# Editing a nanobody against a Gp16 family phage-associated protein

A histidine at the end of a helix, followed by a loop bearing glutamate and phenylalanine, marks this site on a Gp16 family phage-associated protein from Oxalobacteraceae. The binder is a nanobody (VHH). Every structure and outcome described here is computed rather than measured.

Target sequence: MNLSQAAIDAVKQRFFEQGICIGDWARAHEFDAFLVYAVLSGRAKAKRGESHRIAVALGLKPPPELSNTKALQEALFLESDS

Starting nanobody: EVQLVESGGGLVQPGGSLRLSCAASGFTFSIYYMSWVRQAPGKGLEWVSYINSPLGTTNYADSVKGRFTISRDNSKNTLYLQMNSLRAEDTASYYCARIRVNRWRPDVWGQGTLVTVSS

Numbering is sequential along each chain, not an antibody scheme. In the starting model, the nanobody's CDR1 and CDR3 loops meet target His29, its CDR2 reaches the target helix around Arg14, and its framework touches target Thr69 and Leu72. Each mutant is made from, and compared with, the current lead, initially the starting nanobody.

## The middle of CDR3

Asn102Pro is predicted to be harmless. The asparagine hydrogen-bonds to target Arg53 and the backbone of target His29 and Glu30, whereas proline keeps only the contact with target Phe31. Other contacts shift too, but those hydrogen bonds appear dispensable. Like all neutral edits here, this one is not carried forward.

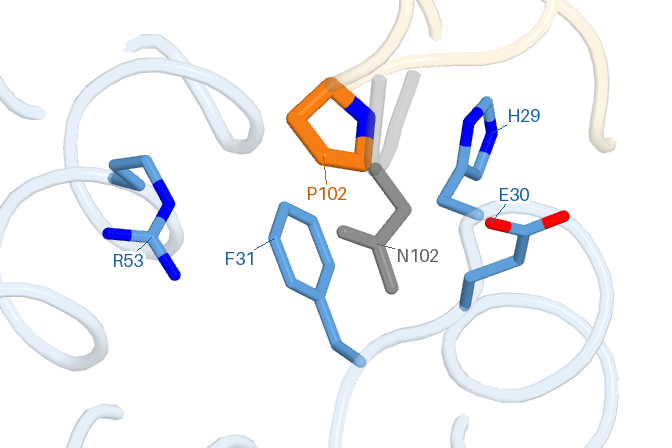
Asn102Pro, with the old side chain in gray, the new one in orange, and target His29, Glu30, Phe31 and Arg53 in blue. Each close-up shows one of several predicted models, with close polar atoms joined by dashes; a bond that most other predictions lack is treated as absent in the text.

Trp104Lys performs about as well as the current lead in silico. Tryptophan lies against target Val56, Pro63 and Pro64, while lysine, in an altered pose, meets target Leu78 and forms a backbone hydrogen bond with target Leu76. Binder Arg103 gains a salt bridge to target Glu30, so new contacts may offset the lost ones.

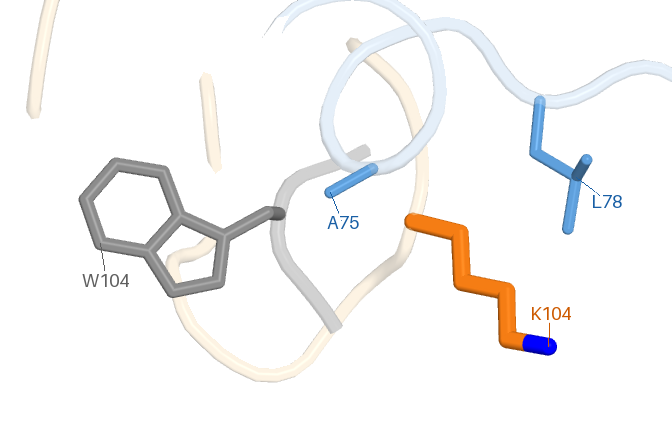
Trp104Lys near target Ala75 and Leu78, with the old binder laid onto the new pose.

## CDR2 and the target's first helix

Leu55His is expected neither to help nor to hurt. Leucine touches target Ala10, Val11, Arg14 and Gly59, and the more polar histidine retains only target Val11. The contacts do not explain why this loss is tolerated.

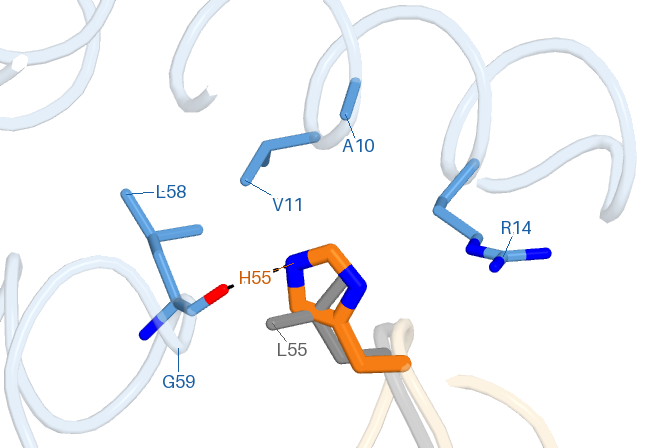
Leu55His beside target Ala10, Val11, Arg14, Leu58 and Gly59.

## Across CDR1 and CDR3

Ile99Glu leaves predicted binding about the same. Either side chain only grazes target His29, which may be why a charge is accepted here, although binder Tyr32, Tyr33 and Asn102 lose some contact with the target.

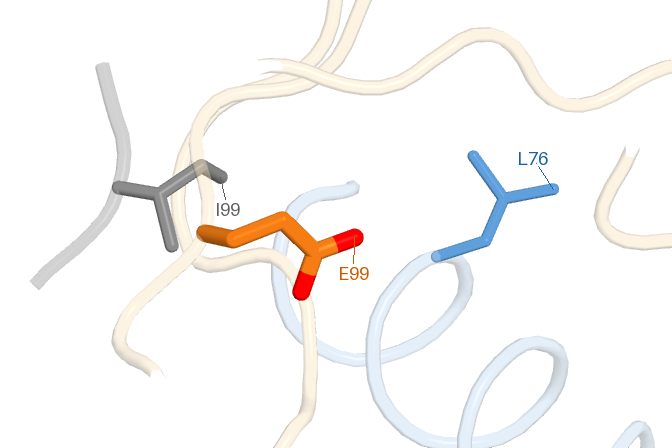
Ile99Glu with target Leu76.

Tyr33Met also ties with the current lead in silico. Tyrosine rests on target Ala57 and hydrogen-bonds to the backbone of target Val56 and Ala57, while methionine merely brushes target His29. The tyrosine seems to contribute less than its contacts suggest.

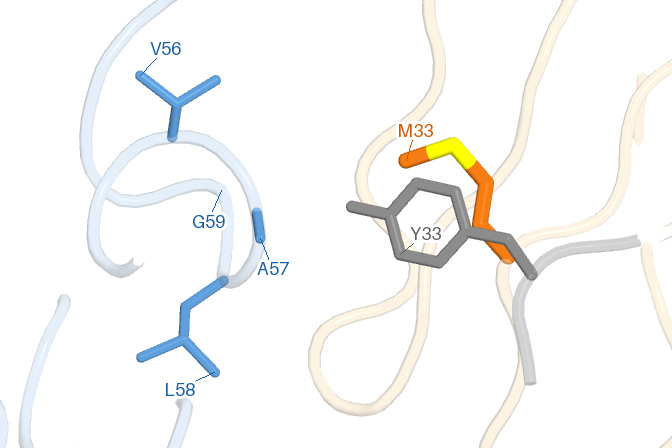
Tyr33Met beside target Val56, Ala57, Leu58 and Gly59.

For Asn102Tyr, the prediction is little change. The ring gives up asparagine's hydrogen bonds to the target backbone, but lies against target Phe31 and Arg53 and still hydrogen-bonds to the latter. Asparagine, proline and tyrosine all touch target Phe31, which may be what makes them interchangeable.

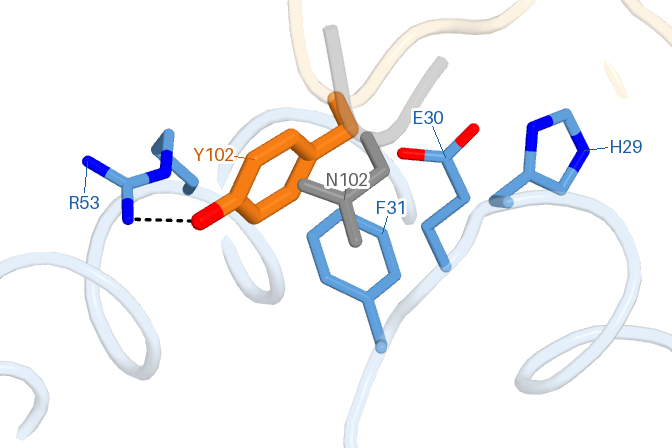
Asn102Tyr beside target His29, Glu30, Phe31 and Arg53.

Arg103Gly is predicted to be harmless. Neither residue makes lasting contact with the target, so the arginine probably adds little in this pose. Binder Tyr33 and Trp104 lose their contacts with target Val56 at no evident cost.

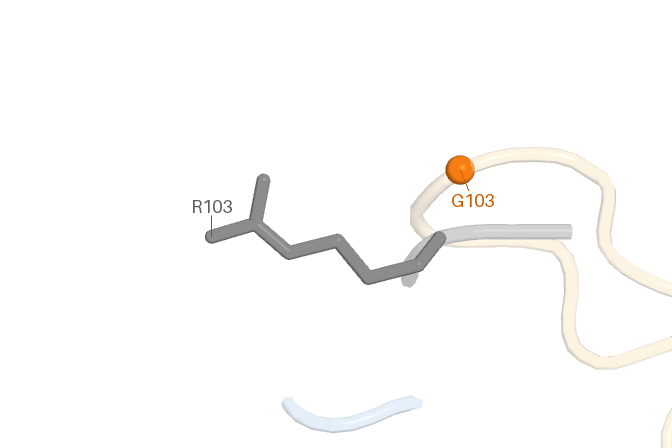
Arg103Gly, with no target residue close enough to be drawn.

Arg105Ser outperforms the starting nanobody in silico and becomes the current lead. Arginine only skims target Ala75, and serine only skims target Ala71. Elsewhere, binder Ile31 and Tyr32 lose touch with target Ala28, and binder Tyr33 loses its hydrogen bond to target Ala57. These contacts do not account for the gain, though a small, uncharged residue might let CDR3 settle more comfortably.

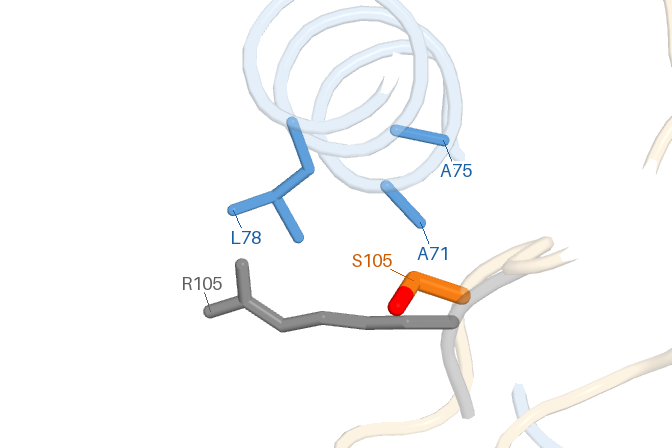
Arg105Ser near target Ala71, Ala75 and Leu78, with the old binder laid onto the new pose.

Ile31Ala is predicted to diminish binding and is dropped. In the current lead, isoleucine nestles against target Ile20 and Trp25. Alanine keeps the backbone hydrogen bond to target His29 and adds one to target Trp25, but loses the nonpolar packing. The larger hydrophobic side chain appears to be worth more than the added bond.

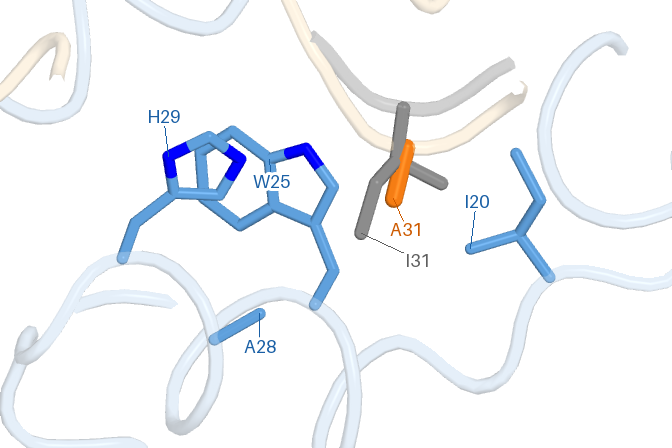
Ile31Ala beside target Ile20, Trp25, Ala28 and His29.

Tyr33Trp is expected to help, making Arg105Ser + Tyr33Trp the current lead. Both rings rest on target Ala57, but tryptophan hydrogen-bonds to that residue's backbone instead of target Val56 and also reaches target Pro63. Aromatic rings stack well against proline. Since methionine and tyrosine perform alike, the indole's extra reach is a plausible source of the gain.

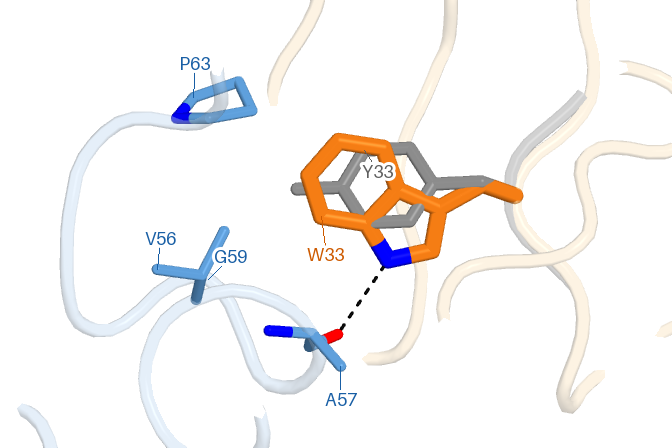
Tyr33Trp beside target Val56, Ala57, Gly59 and Pro63.

## CDR3 along the target's loops and helices

Trp104Tyr underperforms the current lead in silico. The smaller ring still meets target Val56 and Pro64 but no longer covers target Pro63. That loss may matter in this pose, whereas the tolerated lysine, tried on the starting nanobody, comes with a different set of contacts. Tryptophan stays.

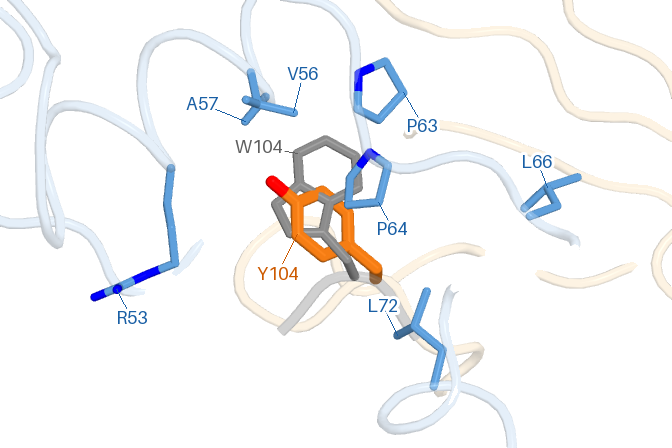
Trp104Tyr among target residues including Val56, Pro63 and Pro64.

Pro106Ala is predicted to be harmful and is set aside. Proline sits against Leu72 and Ala75 on the target's C-terminal helix, while alanine makes no lasting contact. The ring probably supplies hydrophobic surface and may also stiffen the loop.

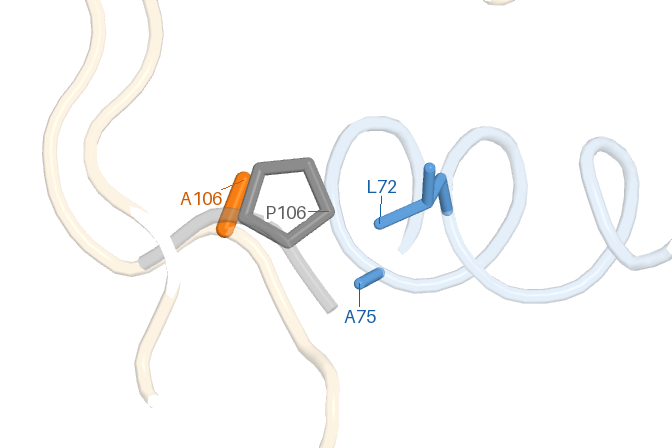
Pro106Ala beside target Leu72 and Ala75.

Asn102Asp is expected to hurt, so asparagine remains. In the current lead it touches target Phe31 and hydrogen-bonds to the backbone of target Glu30. Aspartate loses these contacts and places a negative charge near that glutamate. Because uncharged proline and tyrosine are tolerated in the starting nanobody, repulsion is a likelier cause than shape.

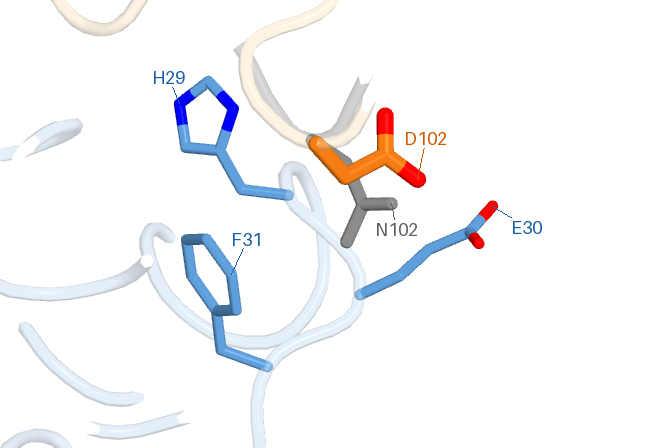
Asn102Asp beside target His29, Glu30 and Phe31.

Val101Ser is predicted to diminish binding sharply and is discarded. Valine fits among target His29, Phe31 and Ala57. Serine still touches the histidine and alanine, and even hydrogen-bonds to the histidine, but loses the phenylalanine. A polar bond seems a poor substitute for filling this largely nonpolar niche.

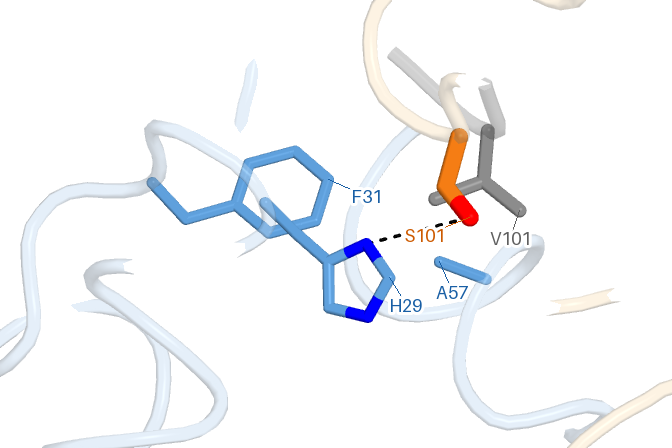
Val101Ser beside target His29, Phe31 and Ala57.

## The helices at either end of the target

Pro54Leu is predicted to boost binding and joins the current lead. Proline touches target Val11, Arg14, Phe15 and Leu58. Leucine keeps the backbone hydrogen bond to target Arg14 but confines its packing to target Phe15 and Leu58, while binder Leu55 gains contact with target Gly59. A better hydrophobic fit or a freer CDR2 backbone may be responsible, though the contacts alone do not settle it.

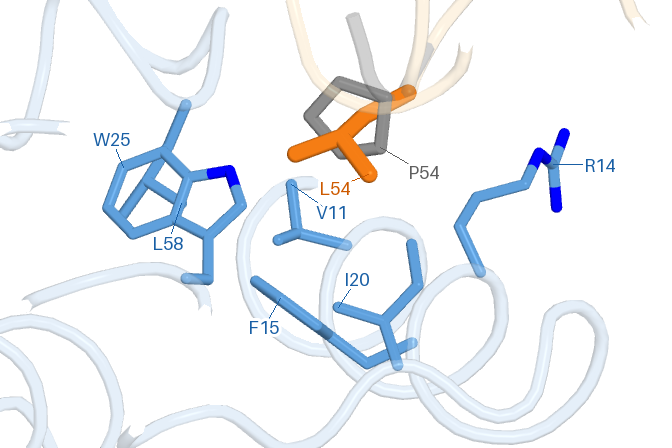
Pro54Leu among target residues including Val11, Arg14, Phe15 and Leu58.

Pro106Leu underperforms by a wide margin in silico and is not kept. Leucine trades target Leu72 and Ala75 for target Leu76. Framework residues Val37 and Leu45 also lose target Leu72, and framework Trp47 loses its hydrogen bond to the backbone of target Asn68. New framework contacts with target Ser67 and Leu76 evidently do not compensate. Together with the alanine result, this suggests that proline's shape helps seat the target helix.

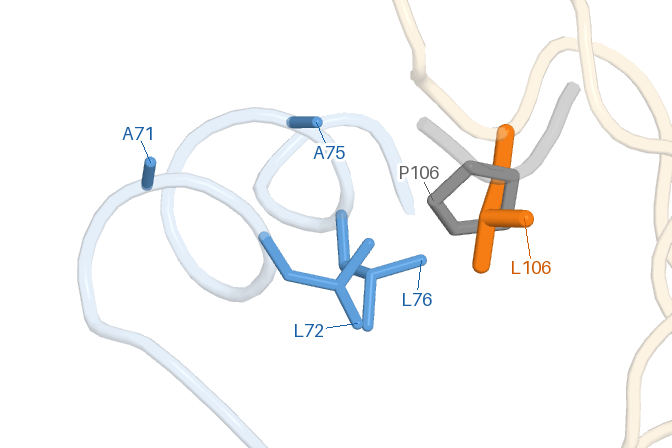
Pro106Leu beside target Ala71, Leu72, Ala75 and Leu76.

Ser30Leu is expected to make little difference, and the current lead stands. Serine only grazes target Gln18, whereas leucine reaches target Ile20. Binder Leu54 meanwhile loses target Phe15, so the changes may cancel.

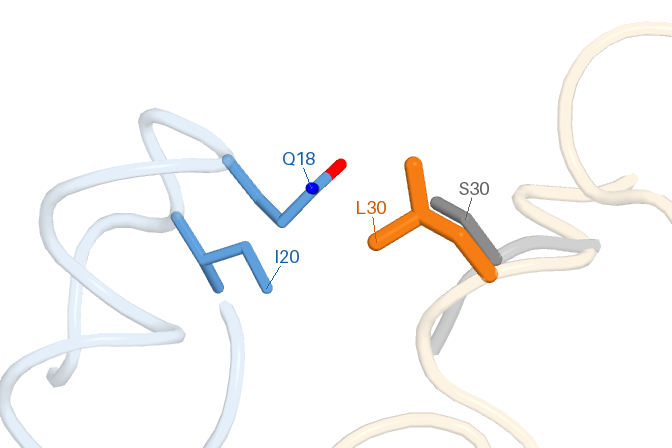
Ser30Leu beside target Gln18 and Ile20.

## The whole interface

The best design is Tyr33Trp + Pro54Leu + Arg105Ser. It far outperforms the starting nanobody in silico, and its interface is modelled with confidence.

Final nanobody: EVQLVESGGGLVQPGGSLRLSCAASGFTFSIYWMSWVRQAPGKGLEWVSYINSLLGTTNYADSVKGRFTISRDNSKNTLYLQMNSLRAEDTASYYCARIRVNRWSPDVWGQGTLVTVSS

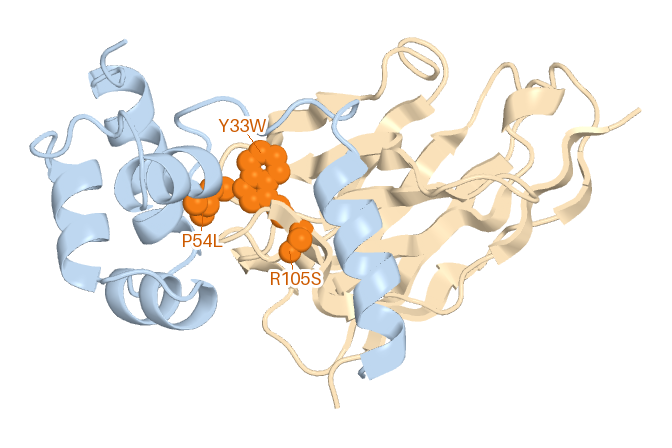
The final complex, with the target in pale blue, the binder in pale orange, and the side chains that differ from the start as orange spheres.

The predictions favor well-fitted hydrophobic side chains at several patches. Around target His29, they favor binder Val101 against target Phe31 and Ala57, and binder Ile31 against target Ile20 and Trp25. Near target Pro63 they favor large aromatics, binder Trp33 and Trp104, and beside target Phe15 and Leu58 they favor binder Leu54. Target Leu72 is best served by binder Pro106, accompanied by framework Val37, Leu45, Trp47 and Trp109. Serine is preferred to arginine at binder position 105, for unclear reasons. Binder Arg100 forms a salt bridge with target Glu30, although no mutant tests its value.

Binder positions 30, 55, 99 and 103 tolerate the edits tried, and position 102 accepts the uncharged ones. The predictions disfavor a negative charge there beside target Glu30, a smaller ring at binder position 104, replacing binder Pro106, and trading the nonpolar bulk of binder Ile31 or Val101 for a hydrogen bond.